# Building a Binder Against Ribosomal Large Subunit Pseudouridine Synthase A

The target is ribosomal large subunit pseudouridine synthase A from Planctomycetota, possibly one domain of it.

Target sequence: MNRPQSPEPLRIVWDGESMVAIEKPAGVLTQAPKHIDSVERRLREQLAGRSDYVAMVHRLDRGVSGILLVAIRKRVARLLSDQFVTRKVQKKYLAVVSGRPDPSEQVWVDYLRKIPNEARAERCEAMDLDAKRAETHMQWVRDFPDHDCSLLRLTPVTGRMHQLRVQAAKRGHPILGDLTYGGHVNPAVHESLPADRILLHAEAISFHDPRNGARITVECPLEIPTFLG

Starting binder: DEEEEEERVEKVQRAMFDLLDELDDDSSLLQAGDNEYEFRFPSNGNVAVLVIDLDGVFEDDEDLFIRVKNADDDDEEADSVVRSFRRRLR

Predicted complex (target, then binder):
Amino acid sequence: MNRPQSPEPLRIVWDGESMVAIEKPAGVLTQAPKHIDSVERRLREQLAGRSDYVAMVHRLDRGVSGILLVAIRKRVARLLSDQFVTRKVQKKYLAVVSGRPDPSEQVWVDYLRKIPNEARAERCEAMDLDAKRAETHMQWVRDFPDHDCSLLRLTPVTGRMHQLRVQAAKRGHPILGDLTYGGHVNPAVHESLPADRILLHAEAISFHDPRNGARITVECPLEIPTFLG
Amino acid sequence: DEEEEEERVEKVQRAMFDLLDELDDDSSLLQAGDNEYEFRFPSNGNVAVLVIDLDGVFEDDEDLFIRVKNADDDDEEADSVVRSFRRRLR
């Protein structure tokens, strides 16, 4: 029995010679063990003629789409990783959320923790065990009048597990398609979303070029689903 | 013998990805060598590095080589990450 064909090549949205930025499709893990499909696995195959080294220096949740930075040299991987860990990277997301958030609440601060033995996190109190502070800046962009939902631009200052998803949901405005945190949509909209799609997209990333320190911004626009208008 | 070694490697790899799922999204798991991996994560204002050497899994001493760099001896945050990884190996 023949093996399935390889998936479509990942779109490279910016090429920095010793690193690339790619557009991660929703529904694909960033990294996974070797027998499970992932962006890392696909890129090792796709870039095999160019480099025998591929490193994922940050992650997006499985259902989230958008920009991932990828190193193709060991030294570059360490330099980029250090920028993420020390919060020198700015990431901007677009999210379609249920309802109409208060546009004046432009800074979301919560304490979050991972729920043991579950693939989800929760809001908690600052003094709770394993609580970690989470901060996101929110800009209301527009509403979608026919669907009681809104487009937000979210700039996380921290990168906690499921941070944007939990912070939005806890304010009563879960991200559409995010079934873990209550982002259910009406049947017509739910049936139109691809499986494992959360309407959260990494639209821009800014970082320092490891070669020369220059500030680089890479953008990957979100195609708004047509059913929203 | 060869099958037993492969099972040990798969167990360690699963533990690495389970730990990765618990770390912040800005943390990373990088391959540092053919059988050497690094978790890079924040700890006490620095970039702490948990090094995992899979070659120790294949040798008679059977201890997984684990070391932490860029962390003070009393760095509880880094110690917690190491304990979480070791817990997943048992």

Every structure and binding outcome below was computed by a structure prediction model, not measured in a laboratory.

## The strands facing the target's helices

The first variant combined L30K, P42K and N46K, on the binder's three strands. It was expected to be a far weaker binder than the starting design, which stayed the running best. In that design, L30 lay against the target's A77 and R78, P42 rested on the target's V85, and N46 only grazed V85. The model settled on no reliable placement for the variant, so the lysines' own contacts cannot be read. A likely factor is that K30 put a positive charge where a greasy side chain had sat beside the target's R78.

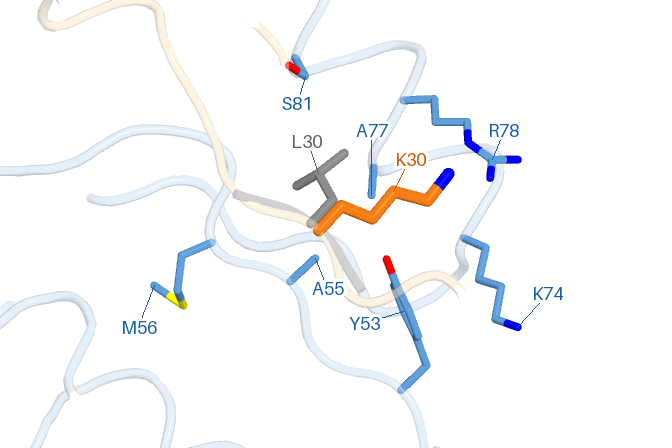
Close-up of L30K, with the old side chain gray, the new one orange and the target's residues, including K74, A77 and R78, blue; the variant is laid onto the earlier design's pose. Here and below, any dashes link polar atoms that lie close in one sampled model; some don't hold up in repeat predictions, and the text doesn't count them.

## The loop and the first helix

The next variant carried D24Q and D26I in the loop after helix 1, and L29K at the start of strand 1. It was predicted to be a far weaker binder, and the running best was unchanged. There, D24 formed a salt bridge with the target's R160 and touched G159, while D26 paired with the target's K91 and touched F84. L29 contributed a hydrogen bond from its backbone to the target's Q31. The variant's placement was again unreliable. Glutamine and isoleucine carry no charge, so losing two acids beside basic target residues probably hurt, though L29K cannot be separated from them.

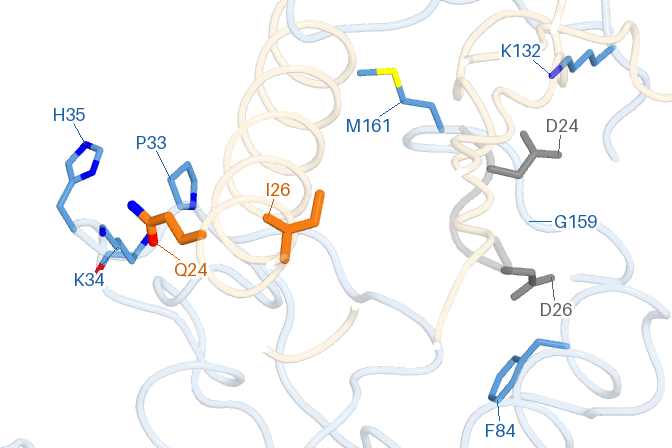
Close-up of D24Q and D26I, laid onto the earlier design's pose, with the target's F84, K132, G159 and M161 among the residues drawn.

F17T and D21M, both on helix 1, were then tested together with L29E on strand 1. This variant too was expected to bind far more weakly than the running best, and was set aside. F17 had covered the target's Q31, A32 and P33, and D21 had lightly touched R59, K114 and M161. No dependable pose emerged to show what replaced those contacts. Threonine is much smaller than phenylalanine and may have left that loop poorly covered, but the three replacements were not tested apart.

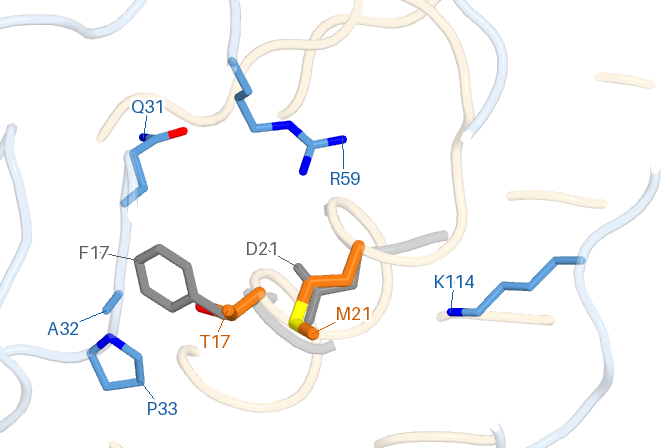
Close-up of F17T and D21M, laid onto the earlier design's pose, with the target's Q31, A32, P33, R59 and K114.

## The middle and start of strand 1

One variant joined F17H on helix 1, L30I on strand 1 and V49I on strand 3. It was expected to be about as strong a binder as the running best, which was kept. H17 still covered the target's A32 and P33 but let go of Q31. I30 kept A77 and R78 and added A55. Position 49 had no lasting contact with the target before or after. Elsewhere, the binder's D25 gained contact with G159 and its V47 lost D82. Leucine and isoleucine are similar in size and equally greasy, which probably explains why position 30 accepted the exchange.

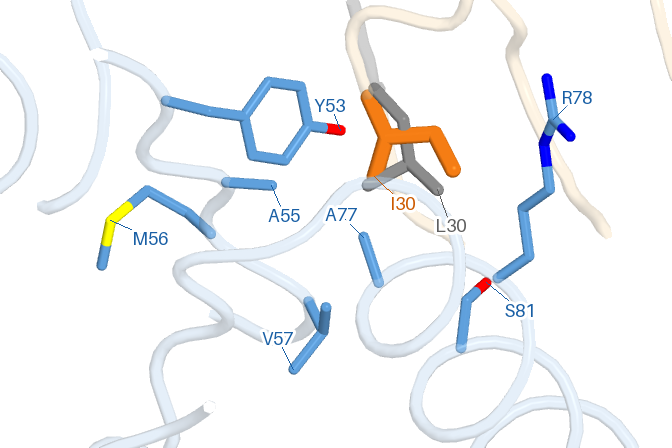
Close-up of L30I, with the target's A55, A77 and R78 among the residues drawn.

L30I returned in the next variant, alongside S28E on the same strand and V81I on helix 3. The variant was predicted to be a far weaker binder, so the running best stood. Its S28 had touched the target's V57 and hydrogen-bonded to S81; V81 had no lasting target contact. The model gave no trustworthy pose. Since L30I had been tolerated in other company, suspicion falls on S28E, where a larger, charged side chain replaced a small neutral one. That remains an inference, not an isolated result.

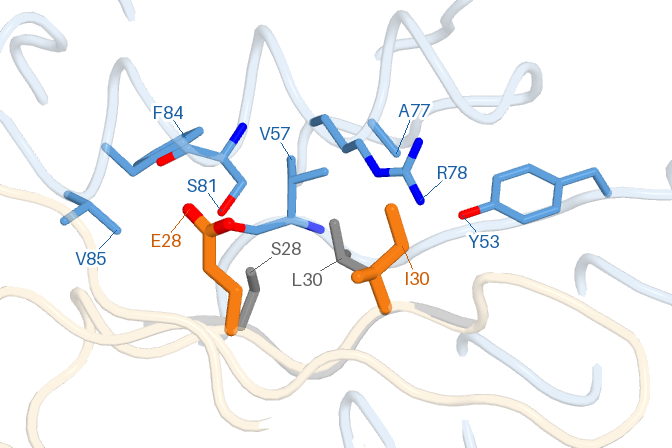
Close-up of L30I and S28E, laid onto the earlier design's pose, with the target's V57, A77, R78 and S81 among the residues drawn.

## The end of helix 1

D21Y was made alone, near the end of helix 1. The variant was expected to be a far stronger binder and became the running best. D21 had made only slight contact with the target's R59, K114 and M161, whereas the side chain of Y21 hydrogen-bonded to the backbone of the target's Q31. Tyrosine is larger than aspartate yet still has a polar hydroxyl, which probably let it make this contact. With no other replacement present, the predicted gain belongs to this one.

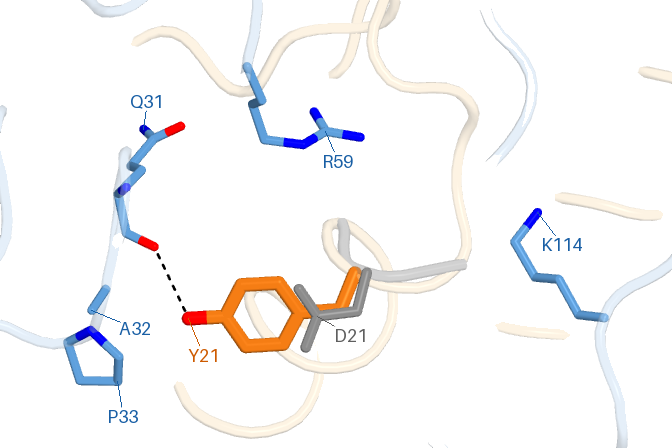
Close-up of D21Y, with the target's Q31, A32, P33, R59 and K114.

With Y21 in place, L20I was tried alone at the neighbouring position. The variant was expected to be a far weaker binder, and the running best remained. L20 had touched the target's Q31 and R59 and hydrogen-bonded to R59 through its backbone; I20 touched Q31 and A32 instead. The surroundings changed too: Y21 lost its hydrogen bond to Q31 and met A119, D24 lost a backbone hydrogen bond to R59, and F17 moved off Q31. M16 gained P33, and D25 gained G159. Both side chains are greasy, so the difference probably lies in shape: isoleucine branches closer to the backbone.

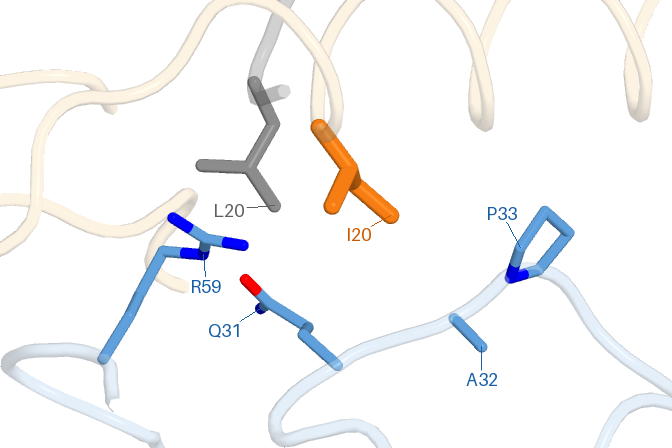
Close-up of L20I, with the target's Q31, A32, P33 and R59.

## Helix 1 together with the strands

Another variant paired F17V on helix 1 with E38Q and R40W on strand 2. It was expected to be a far weaker binder, leaving the running best in place. E38 had formed a salt bridge with the target's R78, and R40 one with D82, although R40 also sat near the like-charged R78. The variant had no dependable pose. Glutamine and tryptophan cannot form those salt bridges, a plausible cost, but the smaller V17 may also have contributed.

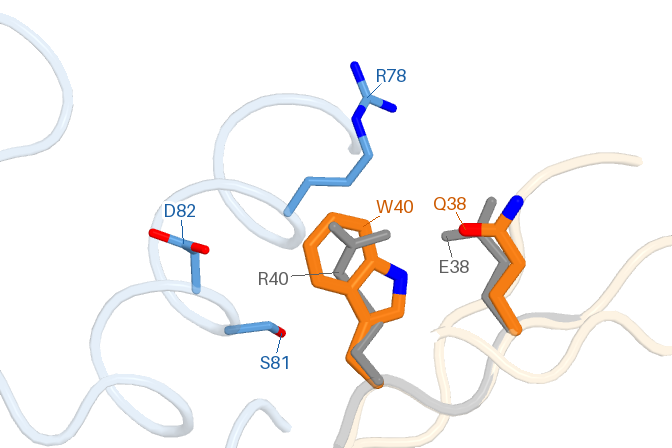
Close-up of R40W and E38Q, with the target's R78, S81 and D82.

F17W was next combined with L29E and Q31E, both on strand 1. The variant was predicted to be a far weaker binder, and the running best carried on. In it, the backbones of the binder's L29 and Q31 hydrogen-bonded to the target's Q31 and Y53, respectively. With no reliable pose, the contacts do not explain the result. The two added negative charges or the bulkier ring at position 17 could each be involved.

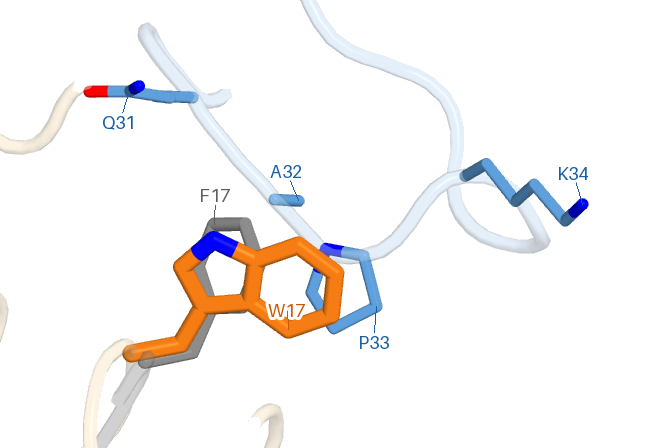
Close-up of F17W, laid onto the earlier design's pose, with the target's Q31, A32, P33 and K34.

The following variant brought together F17H on helix 1, D25P in the loop and P42R on strand 2. It was expected to be a stronger binder and became the running best. H17 kept A32 and P33. D25 had sat near the like-charged D61 of the target and shared a backbone hydrogen bond with G159; P25 instead bonded through its backbone to R59 and touched R59, R160 and M161. R42 kept contact with V85, added a side-chain hydrogen bond to that residue's backbone, and reached R87 despite the like charge. D24 lost a salt bridge with K132, and L29 its backbone bond to Q31. Removing the negative charge near D61 may have helped, but the credit cannot be divided.

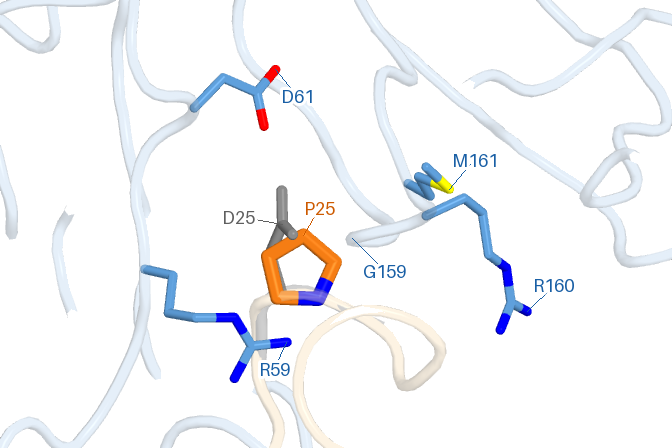
Close-up of D25P, with the target's R59, D61, G159, R160 and M161.

## The serine at the start of strand 1

S28A was then made by itself. The variant was expected to be a far weaker binder, so the running best was retained. S28 had touched the target's V57 and hydrogen-bonded to S81; A28 touched M56, V57 and H58. L20 lost both Q31 and its backbone bond to R59, and Y21 lost its hydrogen bond to Q31, while H17 gained Q31 and new backbone bonds ran from E22 to K132 and from P25 to R59. Alanine has no hydroxyl, so the lost bond to S81 is the likeliest cause.

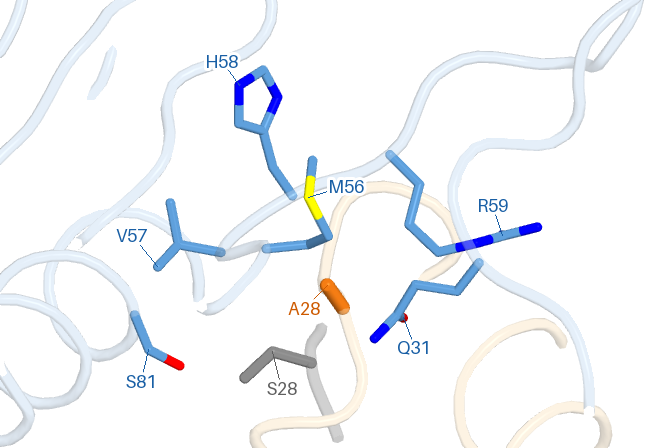
Close-up of S28A, with the target's Q31, M56, V57, H58, R59 and S81.

## Helices 1 and 3

R8T and Q13E on helix 1 were joined by D79N on helix 3. The variant was expected to be a stronger binder and became the running best. None of the three original residues had lasting target contact. Afterwards only E13 came near, lightly touching the target's K34, and L29 regained its backbone hydrogen bond to Q31. Attraction between E13 and the oppositely charged K34 may have helped, but such sparse contacts explain little, and the replacements were not separated.

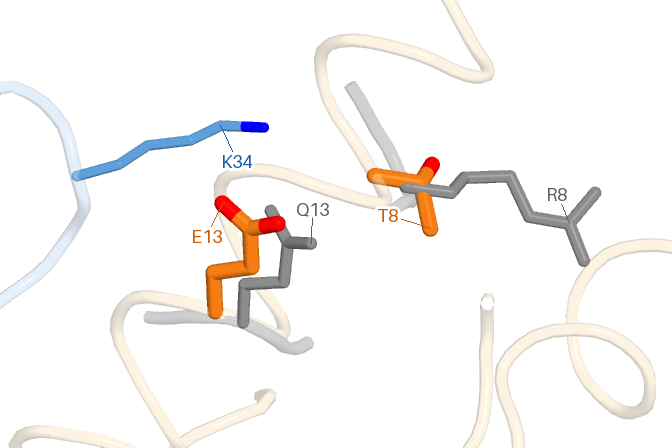
Close-up of Q13E and R8T, with the target's K34.

## Strand 1, strand 2 and their surroundings

L30I was tested again, now with D18A on helix 1 and R88H on helix 3. This variant was expected to match the running best closely, and was not carried forward. I30 once more kept A77 and R78 and added A55, while positions 18 and 88 had no lasting target contact either way. A32 of the binder lost its backbone hydrogen bond to K74, and E38 its salt bridge with R78. The similar greasy character of leucine and isoleucine again offers a simple reason for the small effect at position 30.

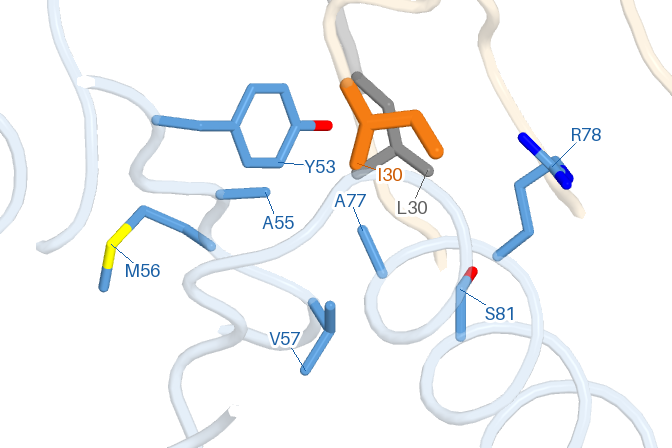
Close-up of L30I, with the target's Y53, A55, A77 and R78 among the residues drawn.

Another variant combined L23F in the loop with R40P and F41Y on strand 2. It was predicted to be a far weaker binder, and the running best held. F23 kept the backbone hydrogen bond to the target's R59, and Y41 touched V85 as slightly as F41 had. P40, however, lost the salt bridge with D82 and only brushed R78, S81 and V85. Y21 also lost its contacts with Q31 and R59. Proline's lack of charge rules out that salt bridge, a probable part of the loss.

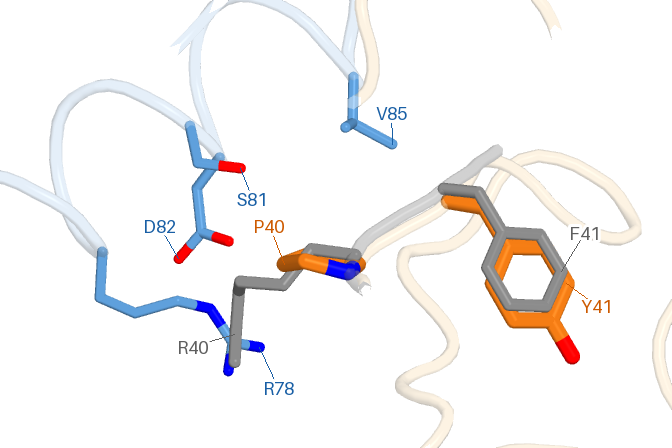
Close-up of R40P and F41Y, with the target's R78, S81, D82 and V85.

E22F at the end of helix 1 was tested with L30R on strand 1 and F41W on strand 2. The variant was expected to be a weaker binder, and the running best was kept. F22 retained the backbone hydrogen bond to the target's K114 and also lay against it, and W41 touched V85 no more than F41 had. R30 gave up A77 and R78 for a hydrogen bond to Y53, and E38 lost its salt bridge with R78. A positive side chain near R78 probably suited the site less well than leucine.

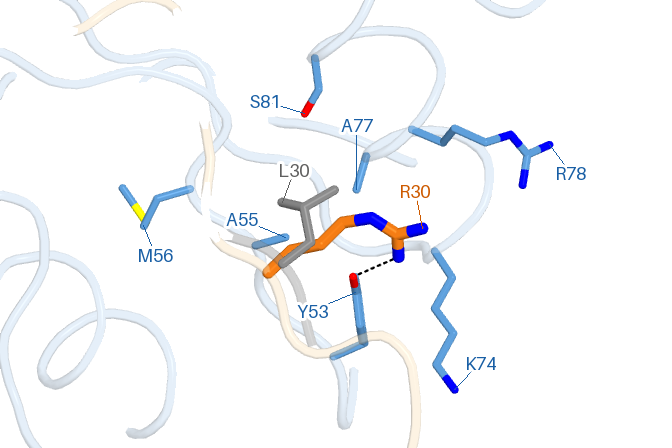
Close-up of L30R, with the target's Y53, K74, A77 and R78 among the residues drawn.

## The complete interface

The best design overall was the variant that introduced R8T, Q13E and D79N, building on D21Y, F17H, D25P and P42R. It was expected to be a far stronger binder than the starting design.

Final binder: DEEEEEETVEKVERAMHDLLYELDPDSSLLQAGDNEYEFRFRSNGNVAVLVIDLDGVFEDDEDLFIRVKNADDDDEEANSVVRSFRRRLR

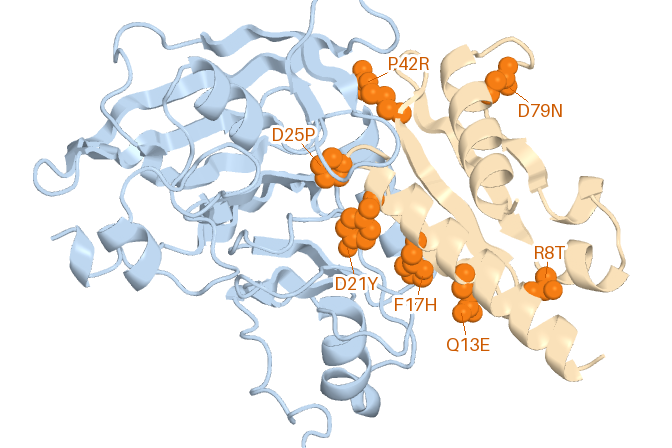
The whole final complex, with the target pale blue, the binder pale orange and the side chains that differ from the start shown as orange spheres.

## What this target wants from a binder

The predictions favor a helix end that covers the target's Q31 to P33 and R59. The clearest evidence is at positions 20 and 21, where single replacements favored leucine over isoleucine and tyrosine over aspartate. Position 17 appears to suit a ring of moderate size: phenylalanine and histidine both served, while threonine, valine and tryptophan appeared only in weaker combinations.

In the loop, acids at 24 and 26 suit the basic surroundings, though their replacements were never isolated. Proline at 25 came with a predicted gain, but shared it with two other replacements.

On strand 1, position 28 calls for serine, whose loss to alanine alone was predicted to be costly. Position 30 wants a greasy side chain, leucine or isoleucine; lysine and arginine there came only with weaker predicted binding. Charges at 29 also coincided with losses, always in company.

On strand 2, R40 is worth keeping for its pairing with the target's D82. E38 can pair with R78, yet one variant lost that bridge with little predicted change. Arginine at 42 sat in a favorable combination and lysine in an unfavorable one, so positive charge alone does not settle that position.

The predictions therefore advise against positive charge at 30, removal of the serine hydroxyl at 28, and reshaping of L20, with more tentative cautions against neutralizing the loop acids or placing proline at 40.